User: The target is a phage protein, with this sequence: MAVPDEPPNDPITASLLNAFRNTCRGRRYIAGAAGAFPMRLSAREISDWLEAHPLPLPRRYVDEVMFALDDVALAKDEE
The starting nanobody, numbered sequentially rather than by an antibody scheme, is: EVQLLESGGGEVQPGGSLRLSCAASGFTISIALMHWYRQAPGKQREWVSTILGSGSTFYASSVKGRFTISRDNAKNTLYLQMSSLRAEDTAVYYCAKLSVSPSGDITVDYWGQGTLVTVKP

Predicted structure:
Amino acid sequence: MAVPDEPPNDPITASLLNAFRNTCRGRRYIAGAAGAFPMRLSAREISDWLEAHPLPLPRRYVDEVMFALDDVALAKDEE
Amino acid sequence: EVQLLESGGGEVQPGGSLRLSCAASGFTISIALMHWYRQAPGKQREWVSTILGSGSTFYASSVKGRFTISRDNAKNTLYLQMSSLRAEDTAVYYCAKLSVSPSGDITVDYWGQGTLVTVKP
């Protein structure tokens, strides 16, 4: 059983995690014989979210964080 | 079986330093999403710091500039170097392994029993 989530106390970090979650809602999948396989997020998907929800951070930093989270999300060893 | 074992807690004077350790087994920390969080008596659990598989690090504003998260991949161990400690840093500190789903959900998979840090008044 998963333990409860710990919400971040930092508004900036909370905004980054929220951006990641919402960007993932638009994640594309490739259909295959064994089911759907997730594609990595693109800079375009991140841009779409940030246009409506700007963050007070350099874009390069936002991309780095979002892609690092996406690497974890798609790592096979991580479930 | 995944296990996380925290150590390094103790009593320290204000302005002092401690290094907490979290020995991990059952998974490889270098590719995991790892957290430190803390809970003071009578308060809610508070996120402290995060390290990603890429090596990117994040800190709560209350500890930024004073705490450093790191890892030793050869020892499969996560660290929290705490400096300039204050009375409000008194808490039980926990390490945690998180999972991230392709849908963007982030949940805590495993966490340890914790190690107590007491900063004397």
All structures and binding effects discussed here are model predictions, not experimental findings.

What does K97H do in the binder's CDR3?

Expert: Predicted affinity falls, so the parent sequence stays. Lys97 has no steady target contact, yet with histidine the model cannot place the binder reliably. The contacts don't explain why.

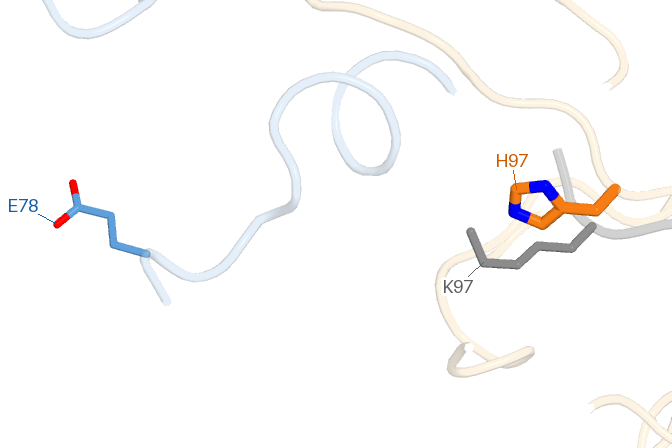
K97H near target Glu78, with the old side chain gray, the new one orange and the target blue. The close-ups each come from a single predicted structure, whose polar contacts are dashed; the description keeps to bonds found in a majority of the models.

User: What about L52I in CDR2 with T107I in CDR3?

Expert: The pair comes out behind in the prediction and is dropped. Leu52 rests against target Ala68 and Thr107 grazes target Asp5, whereas the mutant's placement is uncertain. This pairing alone cannot show which substitution is responsible.

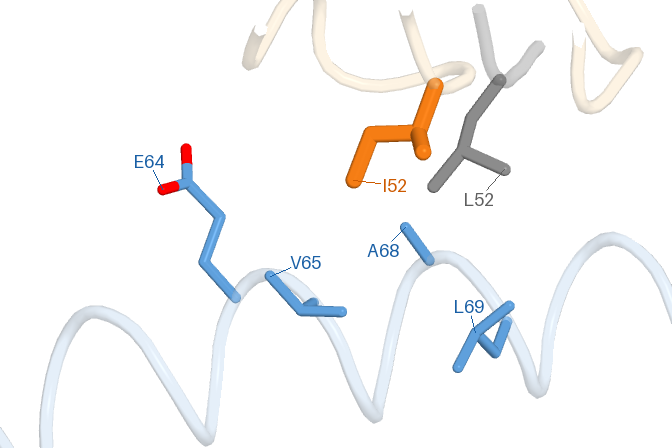
L52I beside target Glu64, Val65, Ala68 and Leu69.

User: And A32N in CDR1?

Expert: It is predicted to be tolerated, with no gain, so Ala32 stays. Neither side chain steadily engages the target, which probably explains the indifference.

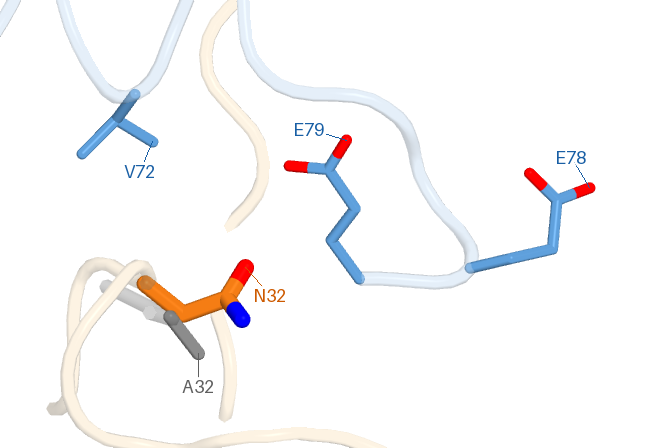
A32N with target Val72, Glu78 and Glu79.

User: How does T107I fare alone?

Expert: This mutant is less likely to bind, by the model, and is set aside. Threonine's faint contact with target Asp5 goes, and isoleucine finds no steady partner. A larger, nonpolar side chain may be a poor neighbor for that aspartate.

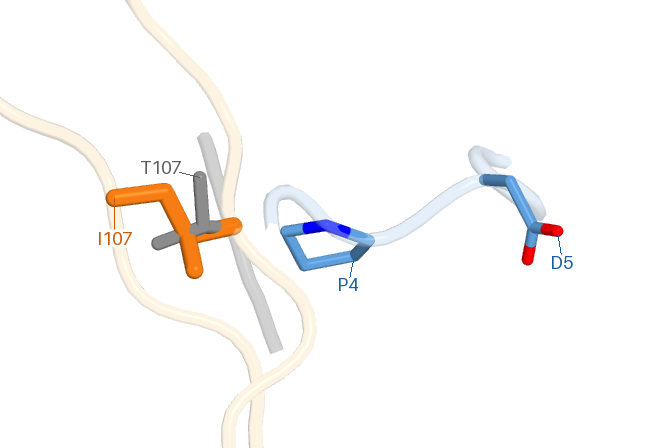
T107I near target Pro4 and Asp5.

User: What happens with L98R in CDR3?

Expert: Predicted affinity is about the same, so Leu98 stays. Leucine has no steady contact, while arginine forms a salt bridge with target Glu6. The binder shifts, bringing its Leu33 against target Leu69 and giving its Val108 a backbone hydrogen bond to Glu6. The cost of taking charged groups out of water may offset these additions.

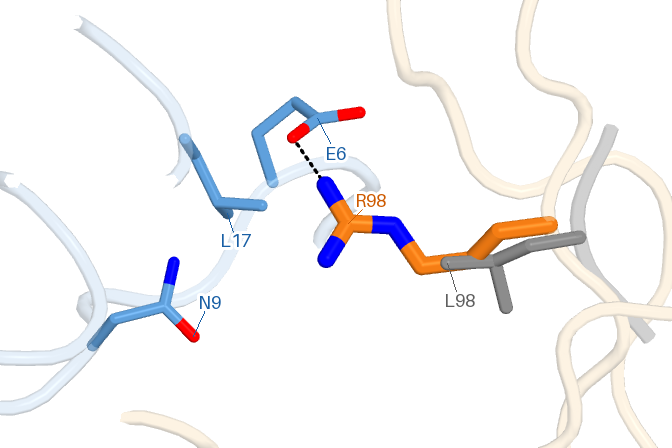
L98R with target Glu6, Asn9 and Leu17.

User: And V100I, in the same loop?

Expert: It comes out level in the prediction and is not kept. Both side chains sit against target Phe20, Val72 and Ala73, although the binder shifts and its Arg45 meets target Asp5. This hydrophobic patch seems to accept an extra carbon without rewarding it.

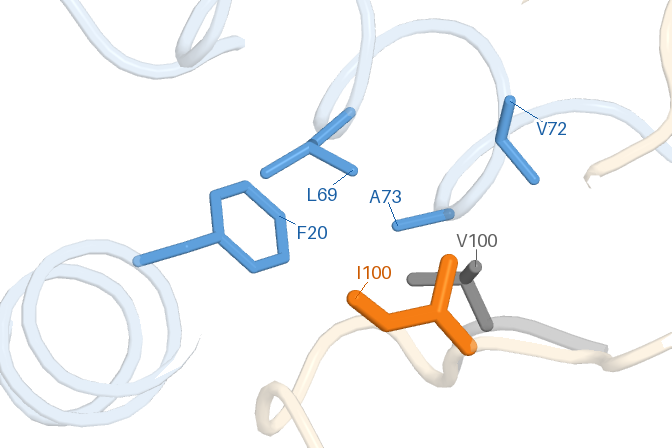
V100I beside target Phe20, Leu69, Val72 and Ala73.

User: What about V100Y?

Expert: Predicted affinity falls sharply, and valine stays. In place of valine's fit against the hydrophobic patch, the model finds no dependable arrangement. Since isoleucine is tolerated, tyrosine's ring is probably too bulky, or its hydroxyl too polar.

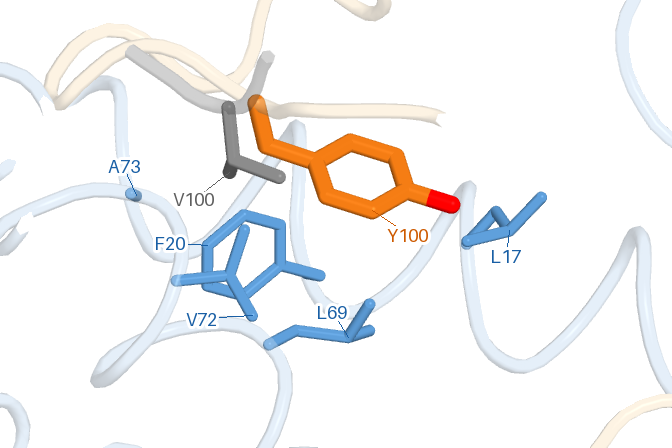
V100Y with target Leu17, Phe20, Leu69, Val72 and Ala73.

User: How do D105E and T107I do together in CDR3?

Expert: They are predicted to be damaging, and neither is kept. Asp105 forms a salt bridge with target Arg21 and Thr107 brushes target Asp5, but the mutant cannot be placed with confidence. T107I is unfavorable alone, so the effect of the longer acid remains unknown.

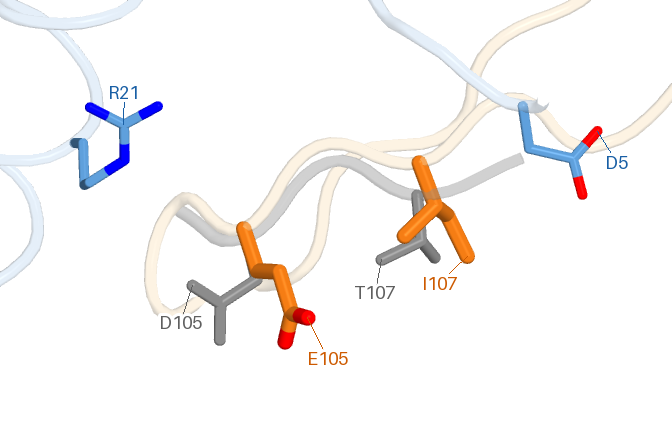
D105E and T107I with target Asp5 and Arg21.

User: What does L52I do by itself?

Expert: It comes out ahead in the prediction and enters the parent sequence. Isoleucine keeps leucine's contact with target Ala68 and adds target Leu69, which binder Leu33 now touches too. Branching closer to the backbone may fit this nonpolar helix surface better. The earlier pair's loss therefore probably came from T107I.

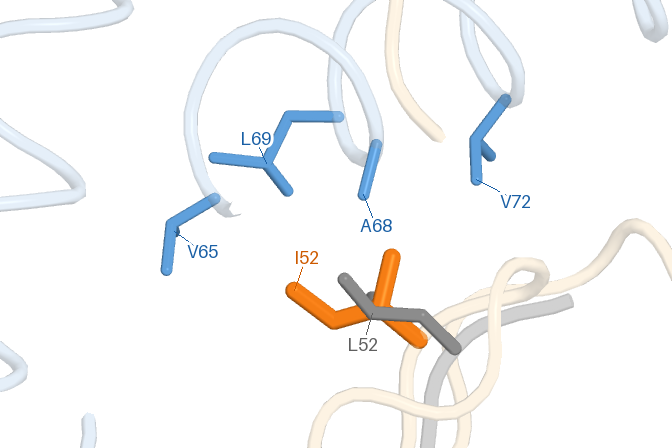
L52I beside target Val65, Ala68, Leu69 and Val72.

User: What about V108T with D109Y in CDR3?

Expert: Predicted affinity rises, and both are carried forward. Val108 lies against target Glu6, while Thr108 has no steady partner. Conversely, Asp109 has none, while Tyr109 hydrogen-bonds to target Asp10.

The binder also shifts. Its His35 meets Asp10, its Tyr37 leaves Glu6 to hydrogen-bond with Asp10, and its Trp47 trades target Pro8 for Asn9. Gathering hydrogen-bond donors around that carboxylate plausibly helps, though neither substitution can be credited separately.

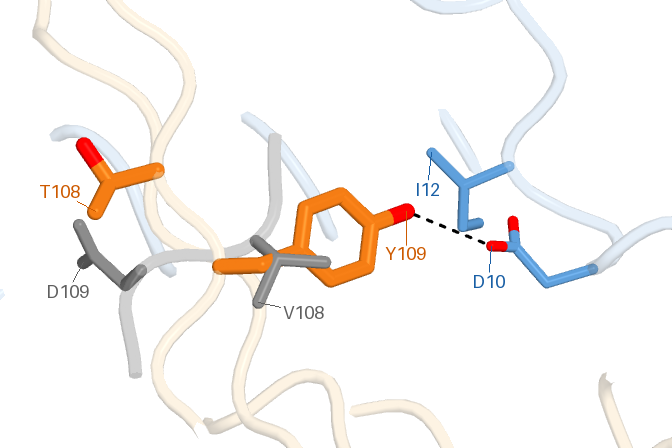
V108T and D109Y near target Asp10 and Ile12, with the old binder laid onto the new pose.

User: And T50V in CDR2?

Expert: By the model, this mutant is far less likely to bind, so Thr50 stays. Threonine touches target Pro11, whereas valine makes no steady contact. Binder His35 and Tyr37 lose target Asp10, and Trp47 loses target Asn9, although Val100 and Pro102 gain target Val72 and Pro38, respectively. Valine is nearly threonine's size, so the hydroxyl may help organize this region.

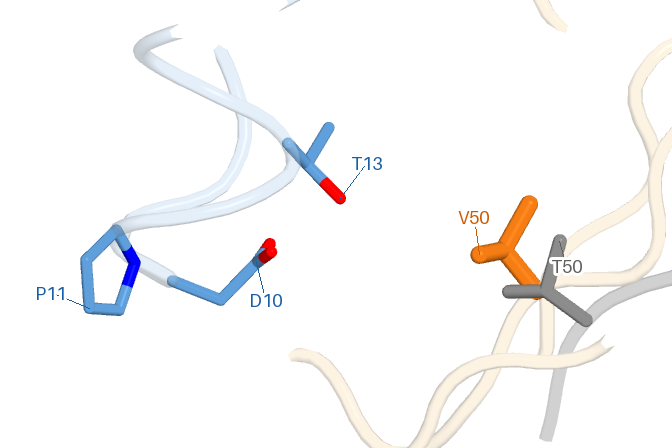
T50V with target Asp10, Pro11 and Thr13.

User: How does T107V fare?

Expert: It is predicted to be advantageous and joins the parent sequence. Threonine now only skims target Leu17, while valine settles against it, and binder Pro102 gains target Pro38. Replacing a hydroxyl with a methyl probably suits the leucine. Isoleucine's earlier loss may reflect its greater size, or the earlier pose, in which this position lay near target Asp5.

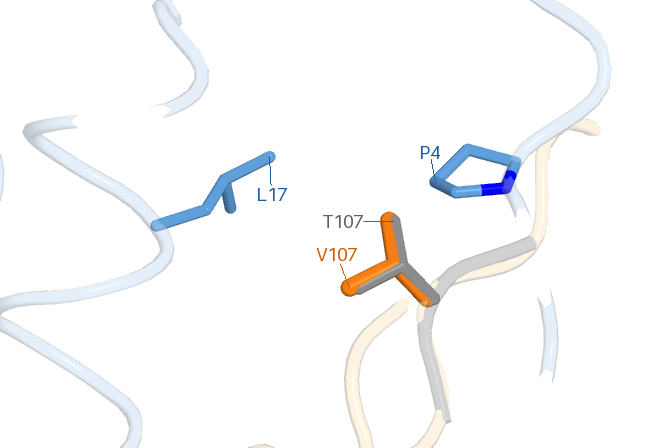
T107V near target Pro4 and Leu17.

User: What does S54R do in CDR2?

Expert: It comes out far behind in the prediction and is dropped. Serine nestles against target Glu64 and hydrogen-bonds to it, while arginine merely grazes target Asp71. Binder Val2 and Phe27 also lose target Asp77, and Leu33 loses target Ile12. Despite its complementary charge, arginine seems too long to replace that close bond.

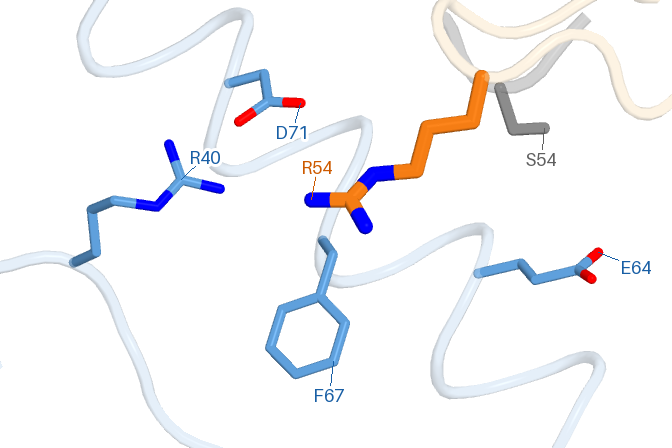
S54R with target Arg40, Glu64, Phe67 and Asp71.

User: And G26H in CDR1 together with S54D?

Expert: Predicted affinity falls steeply, so neither is kept. Gly26 shares a backbone hydrogen bond with target Glu78, whereas histidine leans on target Glu79. Asp54 replaces serine's bond to target Glu64 with a nearby like charge. Binder Glu1, Val2 and Phe27 lose the target's acidic tail, although Leu33 and Trp111 gain contacts elsewhere. Charge repulsion and the loss of glycine's flexibility are both plausible causes, and this mutant cannot separate them.

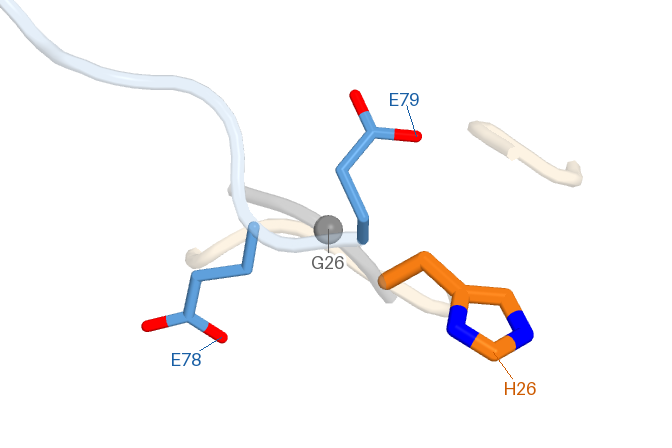
G26H beside target Glu78 and Glu79.

User: What about F27E in CDR1?

Expert: It is predicted to be severely damaging, and Phe27 stays. The ring lies against target Asp77, so glutamate puts two negative charges together, which probably repel. The binder shifts, and its Glu1, Val2 and Gly26 release the tail. New contacts from its Leu33 and Phe58 to a target helix apparently do not compensate.

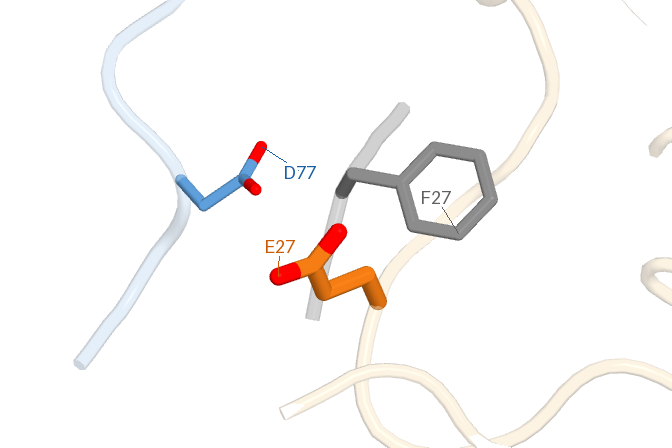
F27E next to target Asp77.

User: How does P102V do in CDR3?

Expert: Predicted affinity hardly changes, and the parent sequence keeps proline. Both residues touch target Arg27 and Pro38 and make a backbone hydrogen bond to Arg27, though binder Phe27 loses target Asp77 in the mutant. Proline's ring therefore seems dispensable.

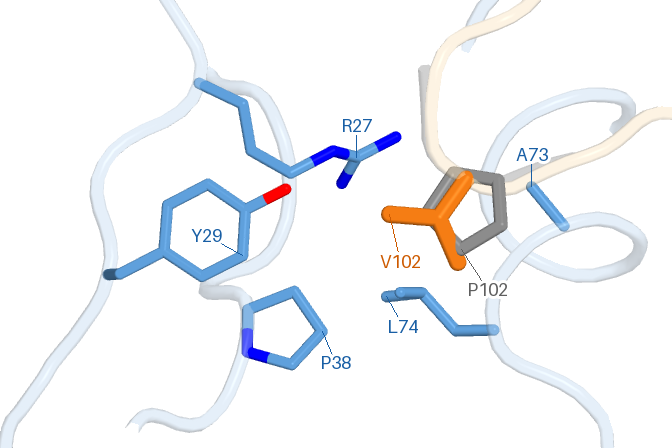
P102V with target Arg27, Tyr29, Pro38, Ala73 and Leu74.

User: Which design is best overall?

Expert: The one carrying L52I, T107V, V108T and D109Y comes out far ahead of the start in the prediction, with a confidently modelled interface. Its sequence is: EVQLLESGGGEVQPGGSLRLSCAASGFTISIALMHWYRQAPGKQREWVSTIIGSGSTFYASSVKGRFTISRDNAKNTLYLQMSSLRAEDTAVYYCAKLSVSPSGDIVTYYWGQGTLVTVKP

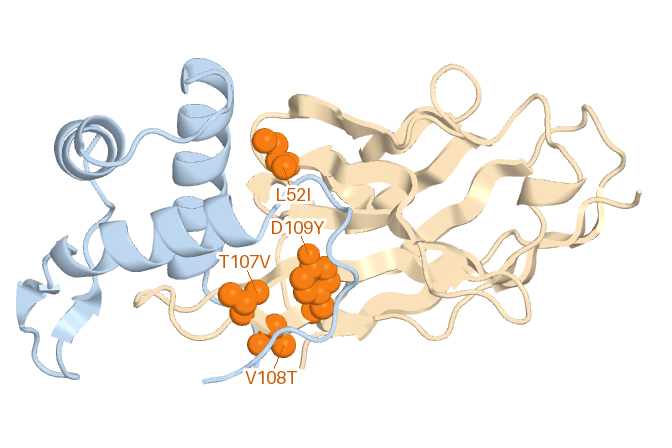
The whole final complex, with the target pale blue, the binder pale orange and the side chains that differ from the start as orange spheres.

User: What does this target want from a binder?

Expert: The predictions favor compact, branched hydrophobic side chains against the target's helices: binder Ile52 at Ala68, Val107 at Leu17, and valine or isoleucine at binder position 100 against Phe20, Val72 and Ala73. Proline and valine serve equally at binder position 102, and binder Asp105 stays beside target Arg21.

At the target's acids, they mostly favor neutral partners. Binder Tyr37 and Tyr109 hydrogen-bond to Asp10, with Tyr109 assessed only alongside Thr108, while binder Trp47 and Thr50 hold the neighboring Pro11. Binder Ser54 and Ser56 hydrogen-bond to Glu64. The target's tail, Asp77 to Glu79, takes backbone bonds from binder Glu1 and Gly26, contacts from Val2 and Phe27, and a salt bridge from Lys97, which has no steady partner in the starting design.

The predictions argue against acids facing target Asp77 and probably Glu64. On the binder, they also disfavor bulky replacements such as Arg54 or Tyr100, histidine at position 97, and removing Thr50's hydroxyl.